How can a small protein cover an oily surface while satisfying the charges around it? That is the problem posed by this site on an ATP-binding cassette domain-containing protein from a Euryarchaeota archaeon, where leucine, valine and aromatic side chains lie among arginines, a lysine and glutamates.

Target sequence: MVQMNILELRNISKSWGGNKALRDVSMEMESGIVGIVGPNGAGKTTLVNIIAGQNQASSGKVFYKGTDITSLPSYRRARMGIVKTFQVVRPFRSLTVRENVELFSKVRSQSNSEDILKITGMENFQDRFPVELPFGLLKKLEIAKALSANPDLLLLDEPFGGLGKDDIEKLSKFILDIKEIGKHMVIVEHKISALLPLVDKIVLLDRGETKFDGSVSEFKANEKIGELYFGGIINAGN

Starting minibinder, 73 residues: SLPKSIQYRAFLALYFAAEDPEYNFNDDDDLELLKNVTVHVLERRDGYIRARVTVDGVSYTVTDDDGILTIEQ

Modelled complex:
């Protein structure tokens, strides 16, 4: 059995008319959790949408488990195990918690919504509607919906947005629990302090270009990156 | 009213159309849930999508209004 990258991006570019959102971005991911960071407007959401098949790259290739998936639509990528959460919490407000999870469990044949509710600690809330949940639990519900599709690669778009410190800690523990059950993740964030304890590798984007790609320890030690993007050495100013 | 299996197929189709504006369900695909499903987007704006969704030859108007889902024939 050949040990392969779960995800590989080769020379990804994306333009919207004359606006170049991504410029020749390459990335390899073997396993675990990769963090994509950078300023707002850096191309992070565009890149993750290209991985999910929600946007088509203008040029370049996307490989998943060694297979070229560049032209495949998002529902086929979801069928193969690539599932993305929304950047903004968007539960189906007219469906209960259980129904929200059930809907996405239909994406792959081996999904079990009841198991997901138990694993995520949402079982006691299953008959409630999303409006009845505090915001931190709504964030967890969005991840539980994605998990119910039984992904191998989960794409989290700014999962910590709008959360206070305590809820970030709870959601961080939940993300690590998901990793422990064998799920791989790409997590997009603009604030890196919550992300660094979770990830195995950091990719920094700015103005559609890769500015750093390496381990967390290499990222933290990079004085130029710290000065340009984070106001100093990353550990000192976070 | 409509069986849940039809509702979920229509809602999933709308979800993928909202997330992938260039989607095409007509490709060879072994996802049984989306077989014989087509989507024609009627209106789209931030937080809102309305589409004509055909499931097994029967057409429905399906709306997602900030998570309020409706489906009607």
């Amino acid at each position: 059995m050949v040990q392969m990258n779960i995800l590989e991006l080769r020379n990804i570019s994306k333009s919207w008319g004359g606006n170049k959102a991504l410029r020749d971005v390459s990335m390899e991911m073997e396993s675990g959790i990769v963090g994509i960071v950078g300023p707002n407007g850096a191309g992070k959401t565009t890149l993750v949408n290209i991985i999910a098949g929600q946007n088509q790259a203008s040029s370049g290739k996307v490989f998943y488990k060694g297979t070229d998936i560049t032209s495949l639509p998002s529902y086929r990528r979801a069928r193969m195990g690539i599932v993305k959460t929304f950047q903004v919490v968007r539960p189906f407000r007219s469906l209960t918690v259980r129904e929200n999870v059930e809907l996405f469990s239909k994406v792959r044949s081996q999904s079990n919504s009841e198991d997901i509710l138990k694993i995520t600690g949402m079982e006691n809330f299953q008959d409630r509607f999303p409006v009845e949940l505090p915001f931190g639990l709504l964030k967890k519900l969005e991840i539980a919906k994605a998990l119910s599709a039984n992904p191998d690669l989960l794409l989290l778009d700014e999962p910590f947005g709008g959360l206070g410190k305590d809820d970030i800690e709870k959601l961080s523990k939940f993300i690590l629990d998901i990793k422990e059950i064998g799920k791989h993740m790409v997590i997009v964030e603009h604030k890196i302090s919550a992300l660094l304890p979770l990830v195995d590798k950091i990719v920094l984007l700015d103005r559609g270009e890769t500015k750093f790609d390496g381990s967390v320890s290499e990222f933290k030690a990079n004085e130029k990156i710290g000065e340009l993007y984070f106001g100093g050495i990353i550990n000192a100013g976070n | 009213s409509l069986p849940k299996s039809i509702q979920y197929r229509a809602f999933l189709a709308l979800y993928f159309a909202a997330e992938d504006p260039e989607y095409n369900f007509n490709d060879d695909d072994d996802l049984e849930l989306l077989k014989n499903v087509t989507v024609h987007v009627l209106e789209r704006r931030d937080g809102y999508i309305r589409a004509r969704v055909t499931v097994d030859g029967v057409s429905y108007t399906v709306t997602d209004d900030d998570g309020i889902l409706t489906i009607e024939q």

However plausible, the structures and binding effects here are computed, not measured. Each mutant is made from, and compared with, the best design so far, called the template. Residues belong to the binder unless assigned to the target.

## Positions 19 and 66

Q: What follows from Glu19→Leu in the first helix, with Asp66→Glu in a loop?

A: The pair is predicted to be tolerated, without gain, so the template stands. Leu19 still lies against target Gln54 and Phe86 but cannot hydrogen-bond to Gln54. Glu66 keeps its backbone hydrogen bond to target Arg93, while its longer side chain moves the salt bridge from there to target Arg90.

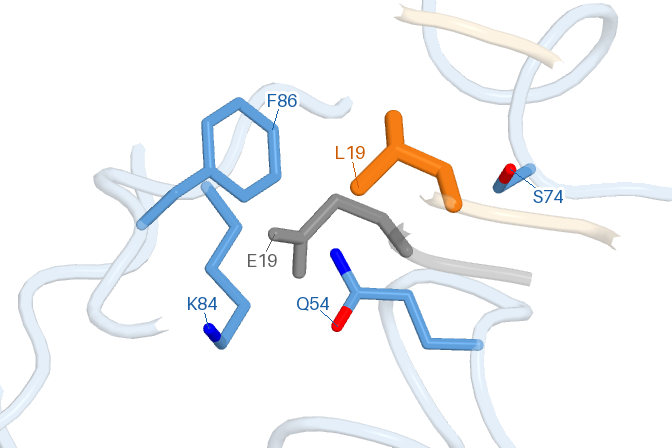
Glu19→Leu beside target Gln54, Ser74 and Phe86, with the old side chain gray, the new one orange and target residues blue. Here and below, any dashes link polar atoms that lie close in one sampled model; some don't hold up in repeat predictions, and the text doesn't count them.

## Position 29

Q: Does lengthening a loop acid, Asp29→Glu, matter?

A: Predicted affinity is about the same, and the template stays. Asp29 forms a salt bridge with target Arg76, whereas Glu29 finds no lasting partner. A new bridge from Asp64 to target Arg90 may compensate.

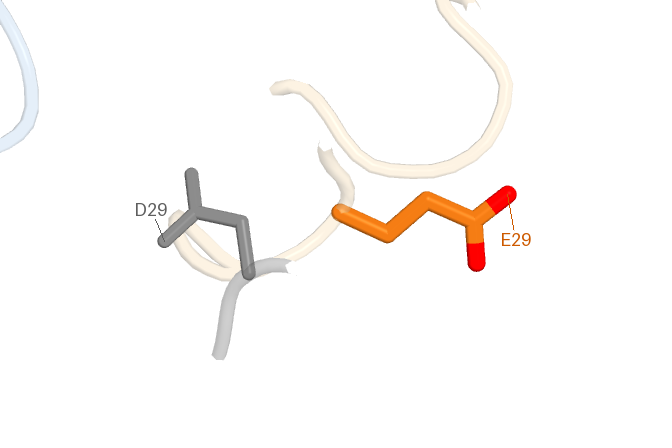
Asp29→Glu, with the old binder overlaid on the new pose and no target residue near enough to draw.

## Position 26

Q: What if a polar loop residue turns hydrophobic, Asn26→Leu?

A: Predicted affinity falls sharply, and the mutation is dropped. Asn26 has no persistent target contact, and the mutant cannot be placed reliably, so contacts offer no explanation. Perhaps asparagine helps shape the loop.

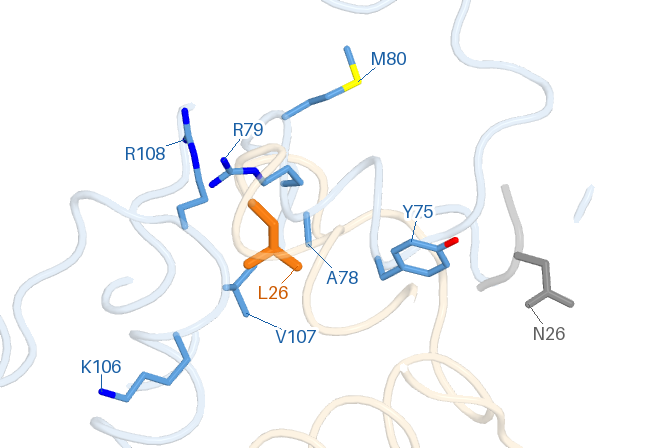
Asn26→Leu overlaid on the template's pose, near target Tyr75, Arg79 and Val107.

## Position 28

Q: How does Asp28→Gln, which removes a charge from that loop, fare?

A: It is predicted to be tolerated, with no advantage, and is not kept. Asp28 only grazes target Arg76, and Gln28 makes no stable contact, so little seems to be at stake.

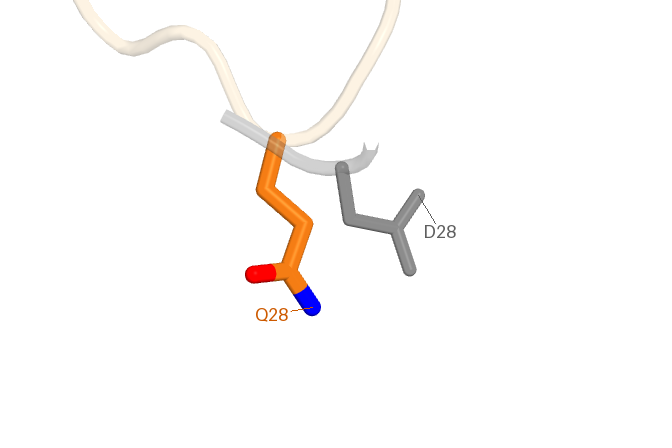
Asp28→Gln, with no target residue within drawing range.

## Positions 4 and 67

Q: What about Lys4→Arg in the first helix, plus Gly67→Trp in a loop?

A: Together they are predicted to be severely damaging, and the template remains. Lys4 pairs with target Glu99, and Gly67 hydrogen-bonds backbone to backbone with target Arg93 and Ser94. The mutant has no dependable bound arrangement. Since arginine preserves the charge, bulky tryptophan is the likelier culprit, though neither mutation is tested alone.

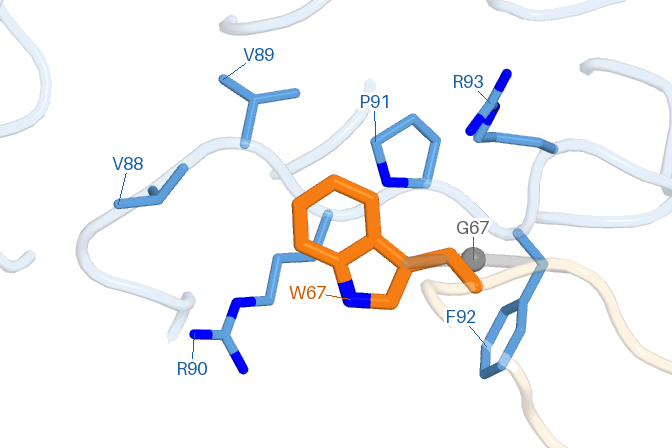
Gly67→Trp beside target Arg90, Pro91, Phe92 and Arg93.

## Positions 16 and 69

Q: What comes of exchanging hydrophobes, Phe16→Leu in the first helix and Leu69→Ile in the fourth strand?

A: This is expected to reduce affinity, so neither is kept. Phe16 rests on target Ser74, Tyr75, Ala78 and Val107, and Leu69 on target Phe92 and Leu95. The mutant's placement is uncertain. Shape may matter as well as oiliness, at either position or both.

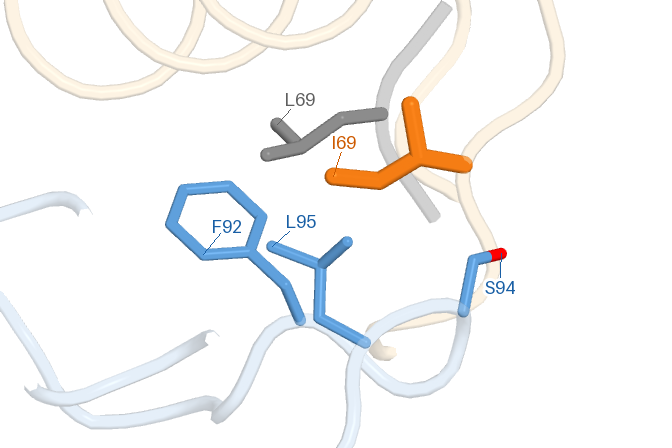
Leu69→Ile beside target Phe92, Ser94 and Leu95.

## Positions 19 and 20

Q: Where helix meets loop, what do Glu19→Asp and Asp20→Ser do?

A: Predicted affinity holds roughly level, leaving the template in place. The shorter Asp19 still touches target Gln54 but loses the hydrogen bond to it and the contact with target Phe86. Ser20 gives up a hydrogen bond to the backbone of target Ser74. These bonds may be dispensable, or offset by Tyr8 and Phe11 now reaching target Leu95.

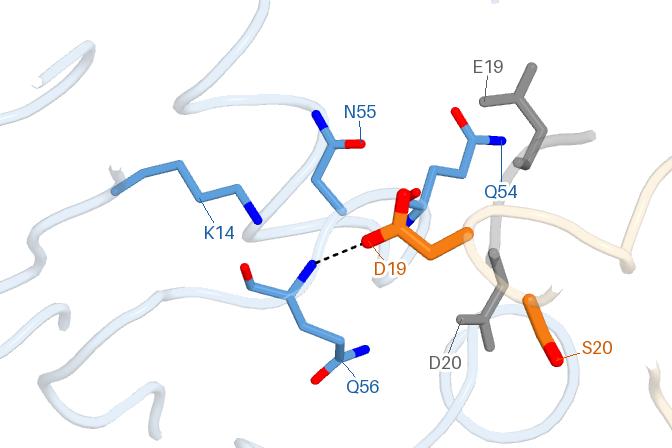
Glu19→Asp and Asp20→Ser near target Gln54, Asn55 and Gln56, with the old binder overlaid on the new pose.

## Position 19

Q: And if this helix acid becomes an amide, Glu19→Gln?

A: Predicted affinity rises, and this mutant becomes the template. Like glutamate, Gln19 hydrogen-bonds to target Gln54 and lies against target Phe86, so contacts do not explain the gain. Given the leucine and aspartate mutants, the spot may prefer a side chain that is neutral yet polar.

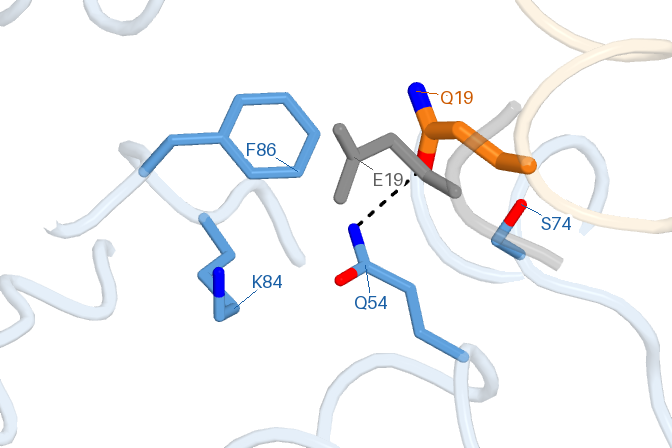
Glu19→Gln beside target Gln54, Ser74 and Phe86.

## Position 16

Q: What does Phe16→Ser do in the same helix?

A: Predicted affinity decreases steeply, so Phe16 stays. Its ring covers target Tyr75, Ala78 and Val107, and no convincing complex emerges with serine. A small polar side chain presumably leaves this hydrophobic patch bare.

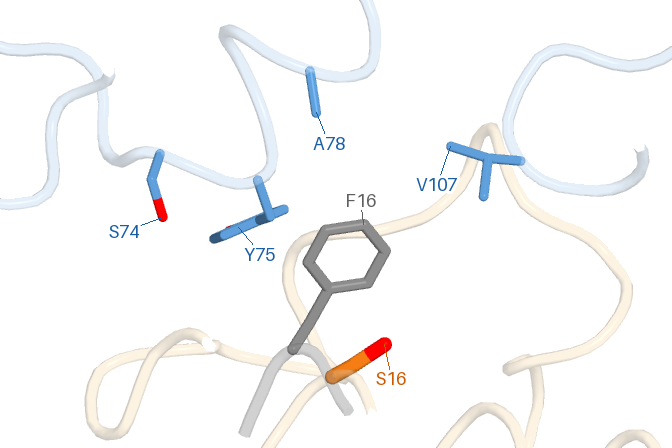
Phe16→Ser beside target Ser74, Tyr75, Ala78 and Val107.

## Positions 23 and 31

Q: How do the loop mutations Tyr23→Ile and Leu31→Asp fare together?

A: They are predicted to be advantageous, and both enter the template. Position 23 shifts from target Tyr75 to target Pro73. Where Leu31 touches target Tyr75 and Val107, Asp31 hydrogen-bonds to that tyrosine and forms a salt bridge with target Arg79. A carboxylate plausibly suits this basic edge, although its share of the gain is unknown.

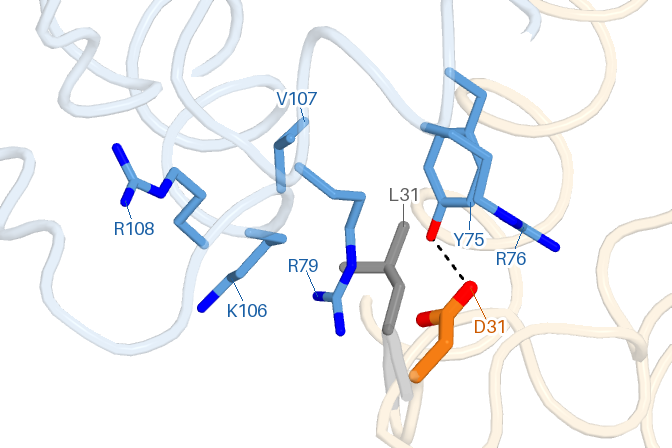
Leu31→Asp among target Tyr75, Arg76, Arg79 and Val107.

## Position 28 again

Q: In this altered loop, what does Asp28→Gln do?

A: Again predicted affinity hardly moves, and Asp28 stays. The aspartate now bridges to target Arg79; glutamine loses that bridge but still leans on target Arg76. Asp31 may already satisfy target Arg79.

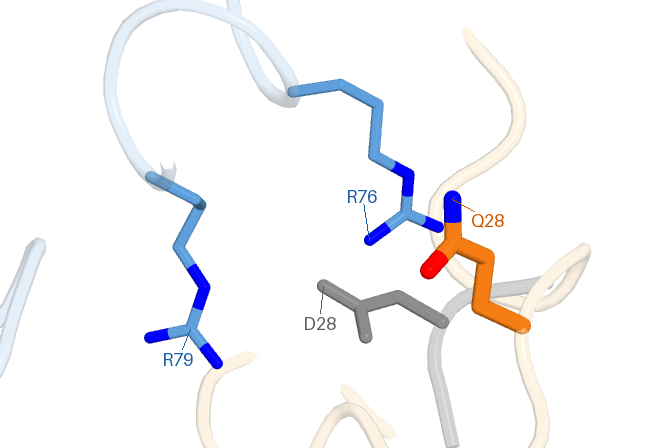
Asp28→Gln beside target Arg76 and Arg79.

## Positions 24 and 33

Q: What about the loop substitutions Asn24→Gln and Leu33→Gln?

A: They are predicted to be tolerated without benefit, so the template is unchanged. Position 24 goes from no regular contact to brushing target Tyr75. Gln33 lies against target Lys106 as leucine does, suggesting this contact needs no strongly hydrophobic partner.

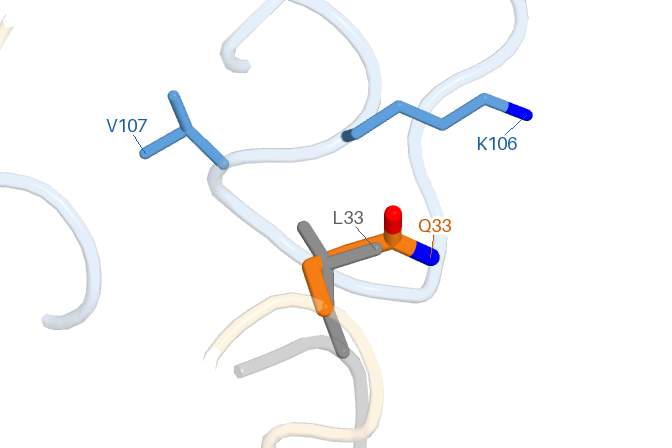
Leu33→Gln beside target Lys106 and Val107.

## Positions 15 and 34

Q: What results from Tyr15→Ile in the first helix, with Leu34→Met in a loop?

A: The pair is expected to enhance affinity and is carried forward. Tyr15 meets target Phe86 and Phe104, whereas Ile15 meets target Phe92 and Phe104. Met34, like leucine, touches target Tyr75. Compact isoleucine may fit better among the rings, or flexible methionine may settle better; this mutant cannot distinguish them.

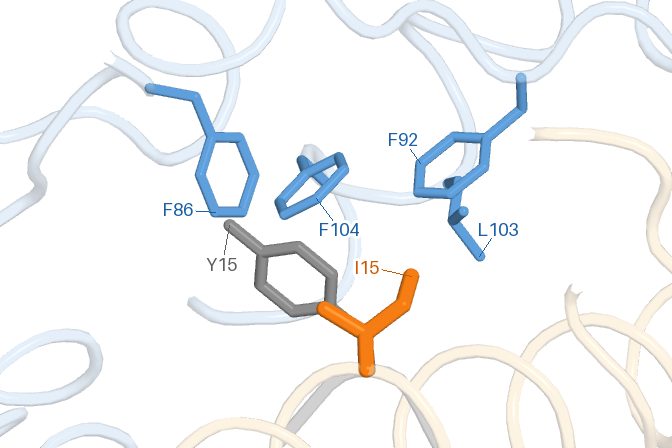
Tyr15→Ile among target Phe86, Phe92, Leu103 and Phe104.

## Positions 66 and 69

Q: What do Asp66→Asn in a loop and Leu69→Met in the fourth strand bring?

A: Predicted affinity falls, and the template is retained. Their backbone hydrogen bonds survive, but neutral Asn66 loses the salt bridge to target Arg93, and Met69 keeps target Phe92 while losing target Leu95. Either loss could be responsible.

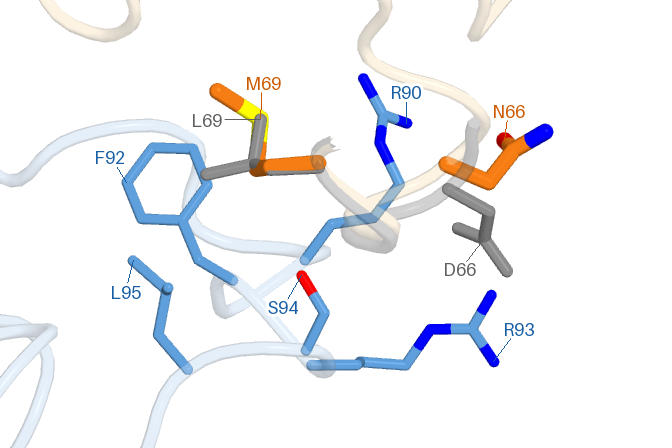
Leu69→Met and Asp66→Asn beside target Phe92, Arg93, Ser94 and Leu95.

## Positions 11 and 15

Q: How does the first helix take Phe11→Pro with Ile15→Ala?

A: The combination is predicted to be damaging and is discarded. Pro11 keeps target Leu103 and adds target Phe92, while Ala15 keeps isoleucine's partners. However, Lys4 loses its salt bridge to target Glu99, and Tyr8 its hydrogen bond to target Glu102. Proline may distort the helix, and both smaller side chains probably bury less surface.

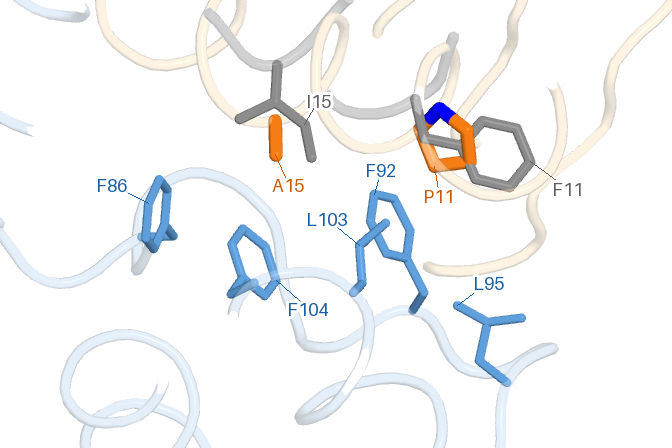
Ile15→Ala and Phe11→Pro near target Phe92, Leu103 and Phe104.

## What the predictions favor

The best design combines Tyr15→Ile, Glu19→Gln, Tyr23→Ile, Leu31→Asp and Leu34→Met. Its modelled interface is confident, and its predicted affinity is far above that of the starting design.

Final sequence: SLPKSIQYRAFLALIFAAQDPEINFNDDDDDELMKNVTVHVLERRDGYIRARVTVDGVSYTVTDDDGILTIEQ

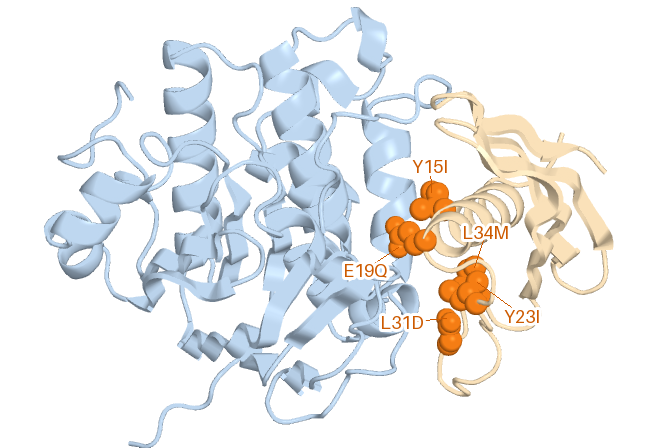
The final complex, with the target pale blue, the binder pale orange and side chains that differ from the start as orange spheres.

The predictions favor a helix that lays hydrophobic Phe11, Leu12 and Ile15 over target Phe92, Leu103, Phe104 and Val107, with a large ring at position 16 and a neutral amide at 19. Lys4 and Tyr8 supply polar partners for the target's glutamates.

At the edges, they favor acids at positions 31 and 66, facing target Arg79 and Arg93, with Gly67 for close backbone pairing and Leu69 against target Phe92 and Leu95. Positions 20, 24, 28, 29 and 33 accept the polar replacements tried. The predictions argue against serine at 16 and leucine at 26 and, less certainly because those mutations come in pairs, against bulk at 67 and proline within the helix.